# Minibinder designs against a Kriegella aquimaris protein

The target is a predicted secreted protein from Kriegella aquimaris.

Target sequence: MGTLYFLNVEYTEKDSGKTIVLETVPFEFAVKLDENSTTGYLWEIAALPDHIKLVKKDLVLPKSRMAGATNSRIFEFSVKEKVAGRLGLNNCRPWDNNDIVDSFVLDFAIN

Starting minibinder: PPPPEAPAAGRKVSDAEFREIVAEAVRDFRAGRLVRLPDGEVLSAMEYVLYVAQFNERSDEEVRRVLREAAQ

The two are predicted to dock like this:
Amino acid sequence: MGTLYFLNVEYTEKDSGKTIVLETVPFEFAVKLDENSTTGYLWEIAALPDHIKLVKKDLVLPKSRMAGATNSRIFEFSVKEKVAGRLGLNNCRPWDNNDIVDSFVLDFAIN
Amino acid sequence: PPPPEAPAAGRKVSDAEFREIVAEAVRDFRAGRLVRLPDGEVLSAMEYVLYVAQFNERSDEEVRRVLREAAQ
């Protein structure tokens, strides 16, 4: 049994509000969220705890520019030291941070 | 008169040209206009910005900053 299981942790919208207890470091994870960029609402990081590093952003645009297509916004993080704090992302328009249509939260805890 | 044809999304552009592309796209977005490409492809203004930015390897931070500036 390899350690690959821990390296493939991916959170999606259904995981918002979960508490993540850091047992070991480094801990790597992704957050993958749906986005309808045609409306100008894009996911952005709103709160990033100390010691959690954004190591990669990806935007997967639909190959077809069909009506109703959504893109996926992917954030990859690495935690190299145990940390407590809230990771928060908002789905908002870049020109109006108060125009938020959705949010995503993970609460990190040390045990 | 109909709006002019937009440049191909798969073309390298300068920093200054990128800002102008985004500014025009914000105007199109606000007006509810779609963007017509030379090959006949039609995109929303926001999609056009994202495809141009991706082809030109613009960082997410730059894209958001330029969008904010254009929306002022």

All structures here are computed rather than measured, and every statement about binding is a prediction drawn from the modeled interface.

1. The first design makes the replacement D60E in the binder's third helix, where the aspartate lies against the target's K57 and forms salt bridges with K57 and R73. Predicted affinity decreases sharply, and the starting design remains the running best. The model cannot place the variant on the target with confidence. Since glutamate keeps the charge, the likely problem is reach: an extra methylene may carry the carboxylate past the spot where it can engage both partners.

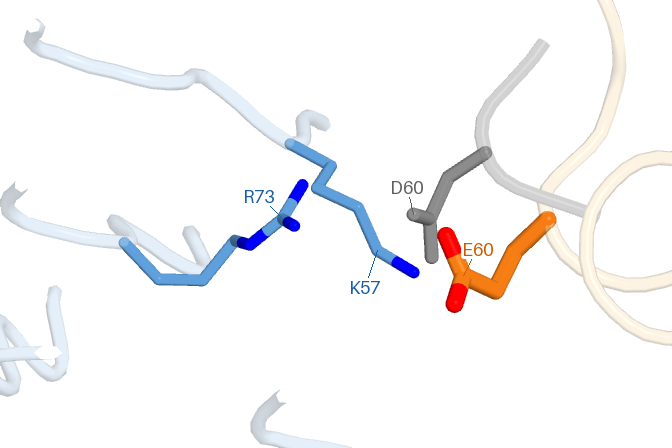
D60E beside the target's K57 and R73, with the old side chain in gray, the new one in orange and target residues in blue. These views use one predicted model apiece and draw its polar contacts as dashes; some don't hold up in repeat predictions, and the text doesn't count them.

2. R30L replaces an arginine in the binder's first helix that has no consistent contact with the target. Predicted affinity is essentially unchanged, and the replacement is not kept. Leucine makes no steady contact either, which probably explains why trading a charge for a hydrophobic group matters so little here.

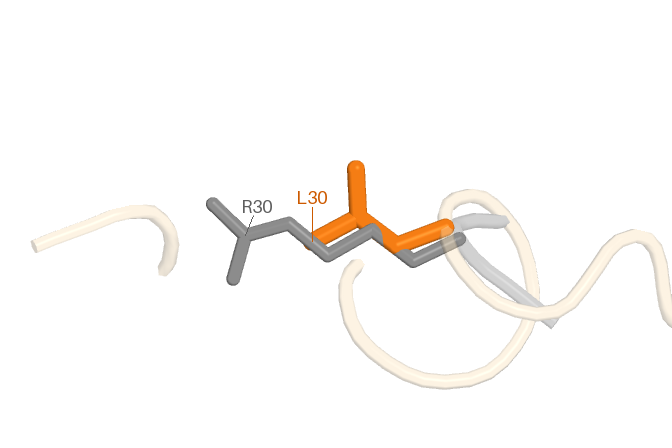
R30L, with no target residue near enough to be drawn.

3. F55Y adds a hydroxyl to a phenylalanine in the binder's second helix, also without a regular partner on the target. By the model, this design is about as likely to bind as the running best, which stays in place. Tyrosine likewise stays clear of the target, so its hydroxyl appears to have little to offer.

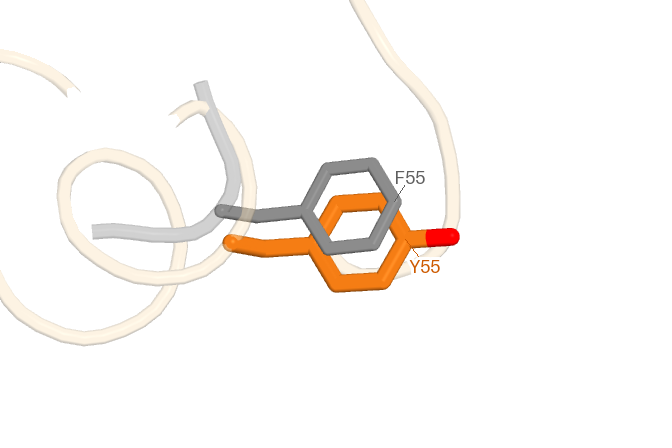
F55Y, with no target residue within drawing range.

4. This design combines F29M, L34D and E57G. F29, in the first helix, rests on the target's T39 and W95, while the binder's loop residues L34 and E57 have no steady contacts. Predicted affinity increases greatly, and the design becomes the running best with all three replacements. M29 keeps W95 but lets go of T39, D34 and G57 still make no steady contact, and the binder's M46 moves from target T38 to S37. These small shifts do not explain so large a gain. A flexible methionine might settle better against the tryptophan, or the loop changes might suit the binder's fold, but the effects cannot be separated.

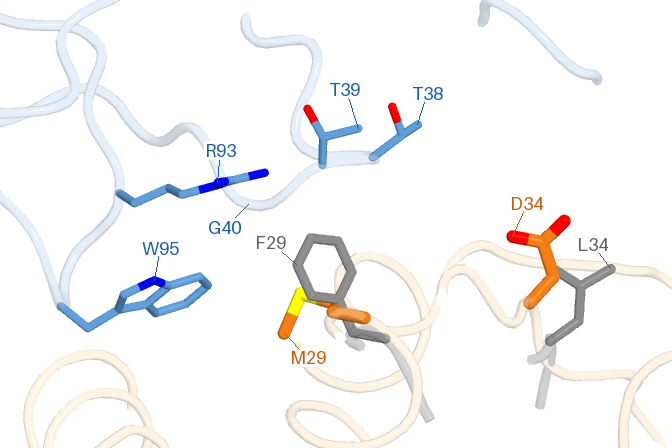
F29M and L34D, shown with the target's T38, T39, G40, R93 and W95.

5. A71M lengthens a small side chain at the end of the third helix, where it sits against the target's W95. The design is much less likely to bind, by the model, and alanine stays. Methionine still touches W95, but distant contacts rearrange. The binder's S44 and M46 make new contacts with target T38, its E41 and L43 lose their packing on R65, and its L50 trades L61 for L42. Extra bulk against the tryptophan may lever the binder out of its preferred seating.

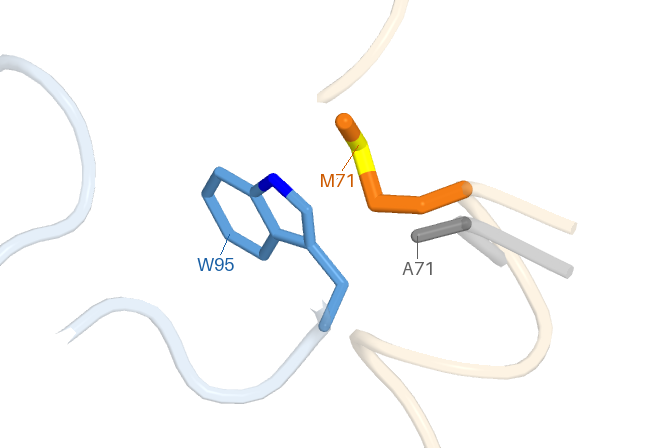
A71M next to the target's W95.

6. M46G and L50Y both alter the second helix. M46 lies on the target's S37, G40 and W95, and L50 on its L59 and L61. Predicted affinity decreases steeply, so neither is carried forward. No reliable arrangement of the complex emerges. Glycine removes a packing side chain and tends to weaken a helix, while tyrosine may be too large for the leucine patch; either could be responsible.

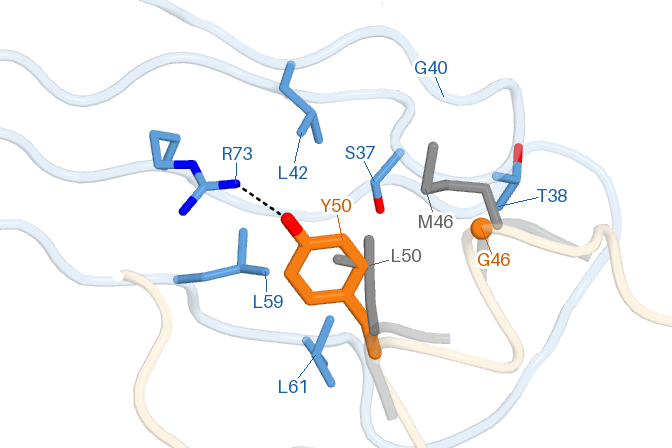
L50Y and M46G among the target's S37, T38, G40, L42, L59, L61 and R73.

7. S44T adds a methyl group to a binder loop residue that touches the target's T38. The model finds this design less likely to bind, and serine is retained. Threonine still contacts T38, and the binder's L67 even gains a contact with target P94, so the contacts do not account for the loss. A beta-branched side chain may simply fit less comfortably just ahead of the second helix.

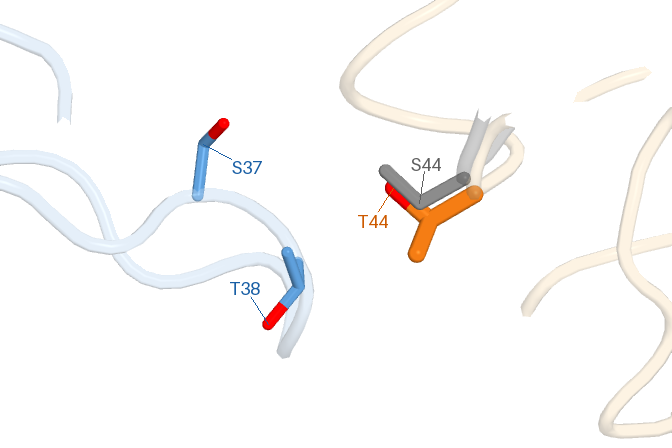
S44T beside the target's S37 and T38.

8. V26L changes a valine in the first helix that has no steady contact with the target. Predicted affinity increases, and this design takes over as the running best. Leucine reaches the target's W95, while the binder's M46 regains T38 and its L67 picks up P94. The longer side chain probably fills out the hydrophobic surface around the tryptophan. Design 5 also added bulk near W95, but there the old residue was already touching it, whereas here there seems to be a gap to close.

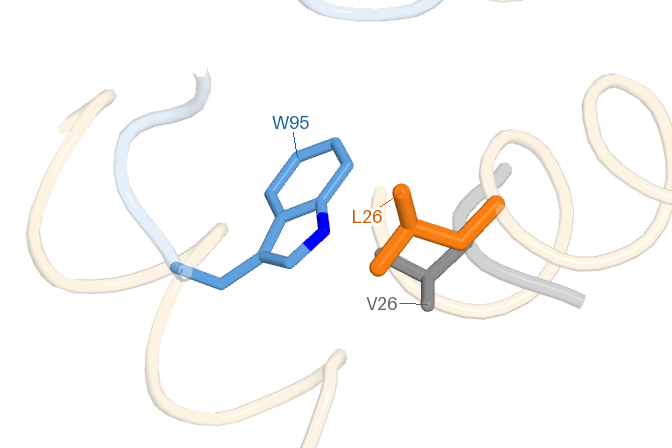
V26L and the target's W95.

9. S44T returns, now with L67K. The binder's S44 touches target T38, and its L67, in the third helix, lies against P94 and W95. By the model, the design is far less likely to bind, and both replacements are dropped. Its position on the target is uncertain. S44T was already unfavorable alone, though on an earlier background; the larger loss here suggests an added cost for putting a charge against the proline and tryptophan rings.

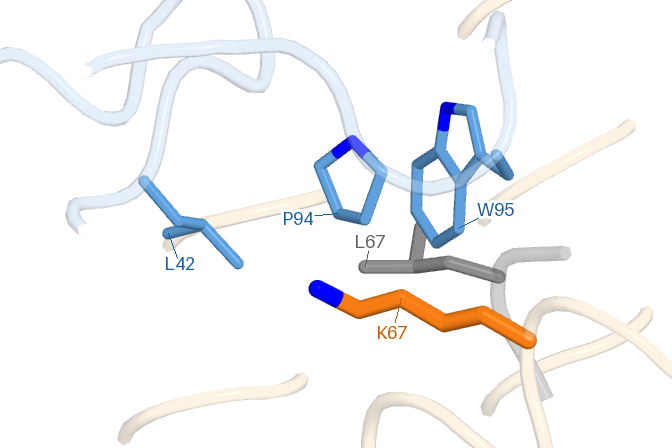
L67K with the target's L42, P94 and W95.

10. Next come M29Y, L43M and R64K. M29 touches the target's T39 and W95, and L43, in the binder's second strand, touches R65. R64, in the third helix, lies on target L42 and P94, hydrogen-bonds to the W43 backbone and forms a salt bridge with E44, despite the nearby positive charges of K57 and R73. Predicted affinity decreases substantially, leaving the running best as it is. Y29 keeps its packing and adds hydrogen bonds to the target's R93 and T39 backbone, M43 still touches R65, and the binder's E47 gains T38. K64 keeps the packing and the backbone bond and avoids the like charges, but loses E44. That lost salt bridge is a plausible cause, though it is not isolated, and the new hydrogen bonds do not rescue the design.

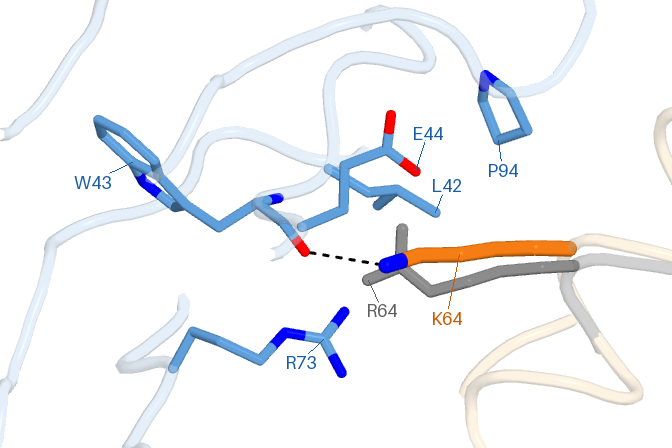
R64K amid the target's L42, W43, E44, R73 and P94.

11. M46A shortens the second-helix methionine that spans the target's S37, T38 and G40. The design is much less likely to bind, according to the model, and is set aside. The binder shifts: A46 now touches target L42, and the binder's M29 and D34 reach G40 and T38 respectively. Meanwhile its S44 loses T38, and its L50 leaves both L59 and L61. With only one replacement involved, this is good evidence that the methionine's length helps hold the binder in register.

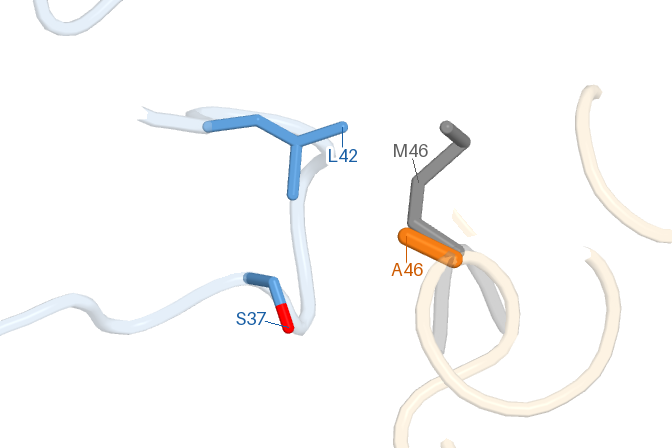
M46A with the target's S37 and L42, the earlier binder superimposed on the new pose.

12. L50R and Q54N lie a turn apart on the second helix. L50 covers the target's L59 and L61, and Q54 touches L61 and hydrogen-bonds to the L59 backbone. A large decrease in predicted affinity follows, and neither replacement is kept. The model settles on no dependable pose. Arginine would bring a charge onto a hydrophobic patch close to the target's own R73, and asparagine may be too short to reach the backbone.

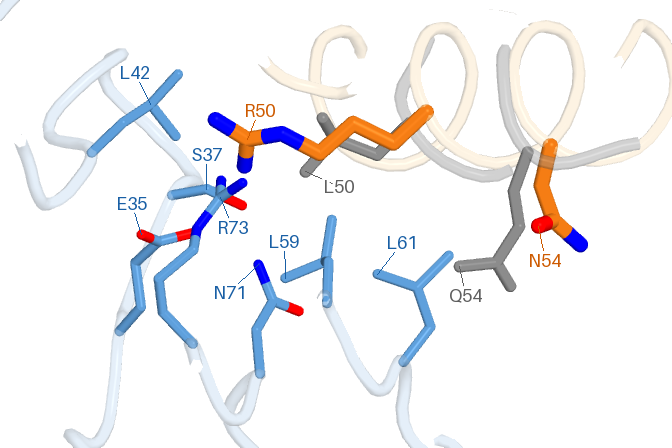
L50R and Q54N overlaid on the earlier design's pose, near the target's L42, L59, L61, N71 and R73.

13. This design pairs L50I with R64E. The binder's L50 sits on target L59 and L61, while its R64 contacts L42, P94, the W43 backbone and E44. It is far less likely to bind, by the model, so the running best stands. There is no trustworthy pose to inspect. Glutamate might look suited to the target's K57 and R73, but it would face the like charge of E44 and could not donate a hydrogen bond to the backbone. Isoleucine's different branching may also contribute.

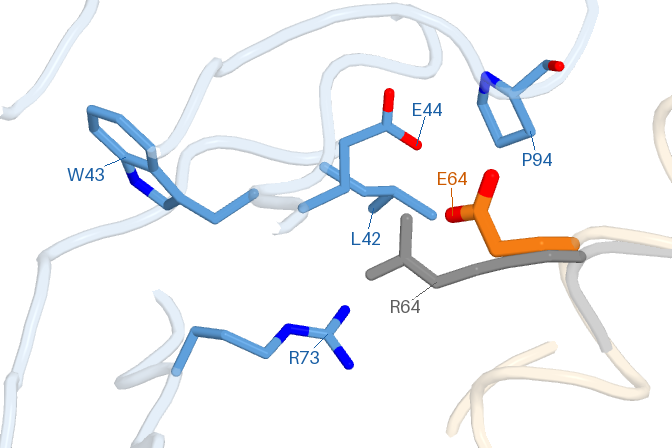
R64E overlaid on the earlier design's pose, with the target's L42, W43, E44, R73 and P94.

14. M46T, L50M and Y51E change the binding face of the second helix together. M46 covers the target's S37, T38 and G40, and L50 its L59 and L61. Y51 lies against L61 and R65 and hydrogen-bonds to both R65 and the P62 backbone. Predicted affinity decreases heavily, and all three are discarded. The model cannot dock this variant convincingly. Threonine may be too short, as alanine seemed to be, and glutamate removes a ring from L61, but no single replacement can be blamed.

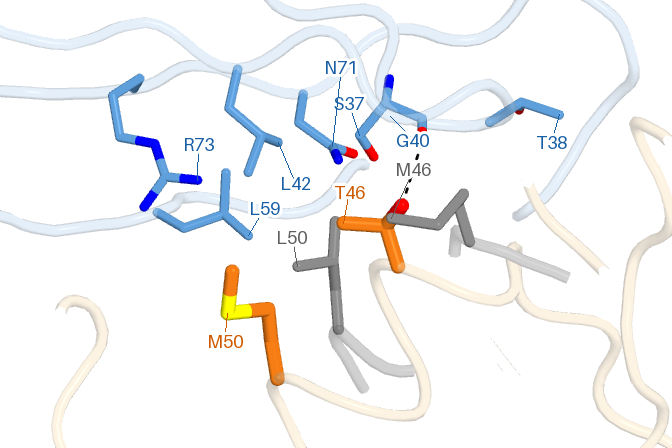
M46T and L50M near the target's S37, T38, G40, L42, L59, N71 and R73.

15. M46F is tried with L67M and A71D. The methionine lies along the target's S37, T38 and G40; the binder's L67 touches P94 and W95, and its A71 touches W95. The model rates the design much less likely to bind, and it goes no further. Its placement is again unresolved. A rigid ring may not follow the target loop as methionine does, and aspartate would put a charge against the tryptophan, though neither idea is tested alone.

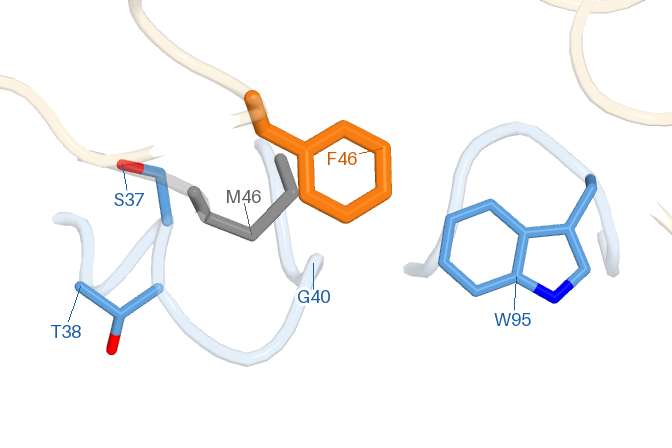
M46F with the target's S37, T38, G40 and W95.

16. Here the replacements are R30F, D60G and A71Y. In the running best, R30 only grazes the target's W95, A71 rests on it, and D60 forms salt bridges with K57 and R73. Predicted affinity decreases by a wide margin, so none is adopted. Both new rings contact W95, but G60 gives up the salt bridges and makes only a backbone hydrogen bond to target D58. The binder's R64 still touches E44 but loses its salt bridge, and its Y51 loses the bond to the P62 backbone. The lost polar contacts, perhaps with crowding at position 71, seem to outweigh any added aromatic packing.

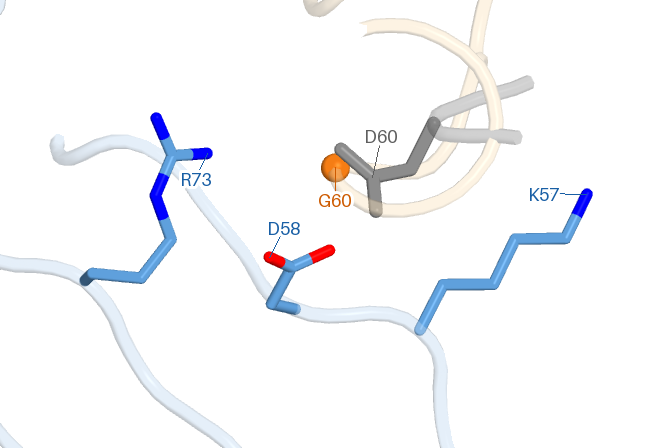
D60G beside the target's K57, D58 and R73.

17. E41A and Y51H both change residues that contact the target's R65. E41, in the binder's second strand, forms a salt bridge with it, and Y51 hydrogen-bonds to it while also contacting L61 and the P62 backbone. This design is more likely to bind, by the model, and becomes the running best with both replacements. A41 just brushes target K63 and S64, and H51 keeps L61 and the P62 hydrogen bond. Neither holds R65, but the binder's D34 now forms a salt bridge with it, and the backbone of binder V42 hydrogen-bonds to S64 and R65. The smaller side chains may let this stretch of the target settle against the binder's strand, although the credit cannot be divided.

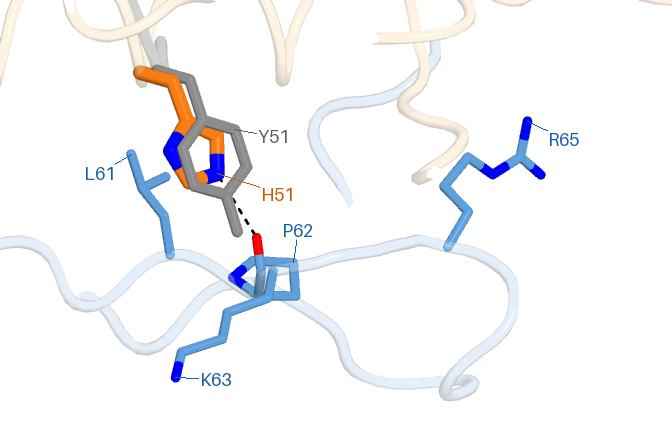
Y51H with the target's L61, P62, K63 and R65.

18. L43R is combined with R68T. The binder's L43 now lies against the target's S64, and its R68, in the third helix, against P94 and W95. Predicted affinity decreases markedly, and the running best is unchanged. The model offers no convincing complex. Arginine at 43 would add positive charge near the target's K63 and R65, while threonine at 68 probably lacks the length to cover the two rings.

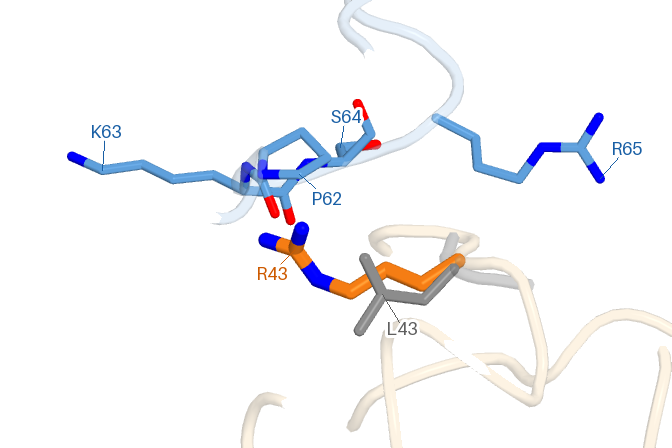
L43R overlaid on the earlier design's pose, beside the target's P62, K63, S64 and R65.

19. A41Y is paired with D60G. The binder's A41 is only in glancing contact with target K63 and S64, and its D60 forms salt bridges with K57 and R73. By the model, the design is much less likely to bind, and neither replacement is retained. No pose can be assigned with confidence. As in design 16, glycine removes the carboxylate, and tyrosine may also crowd the target backbone beside the binder's strand.

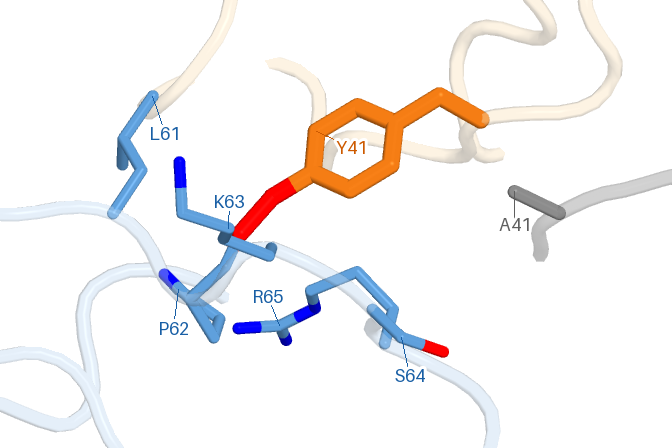
A41Y alongside the target's L61, P62, K63, S64 and R65.

The best design overall is design 17, which carries V26L, F29M, L34D, E41A, Y51H and E57G. Its interface is modeled with confidence, and its predicted affinity is far higher than that of the starting design.

Final minibinder: PPPPEAPAAGRKVSDAEFREIVAEALRDMRAGRDVRLPDGAVLSAMEYVLHVAQFNGRSDEEVRRVLREAAQ

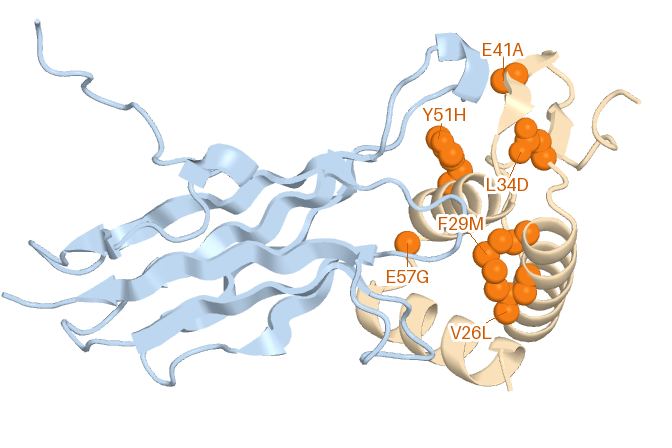
The final complex, with the target in pale blue, the binder in pale orange and side chains that differ from the start as orange spheres.

The predictions favor a closely fitted, largely nonpolar surface around the target's P94 and W95, supplied by the binder's L26, M29, L67, A71 and the long side chain of R68. Leucine at 26 helps, apparently by closing a gap, whereas position 71 is best left small. Along the target's S37 to G40 loop, they favor serine at binder position 44 and methionine at 46. The target's L59 and L61 are covered by the binder's L50, H51 and Q54, the last two also hydrogen-bonding to the backbone. Every design that changes position 50 fares badly, though it is never changed alone.

Among the charged contacts, the model prefers aspartate at binder position 60, facing the target's K57 and R73, and arginine at 64, reaching E44 and the W43 backbone. Even the conservative glutamate at 60 is strongly disfavored. Near the target's S64 and R65, the best design has a small residue at 41, backbone hydrogen bonds from V42 and a salt bridge from D34. The predictions argue against shortening M46, enlarging A71 or disturbing the salt bridges at 60 and 64, and, less directly, against placing new charges on the hydrophobic patches.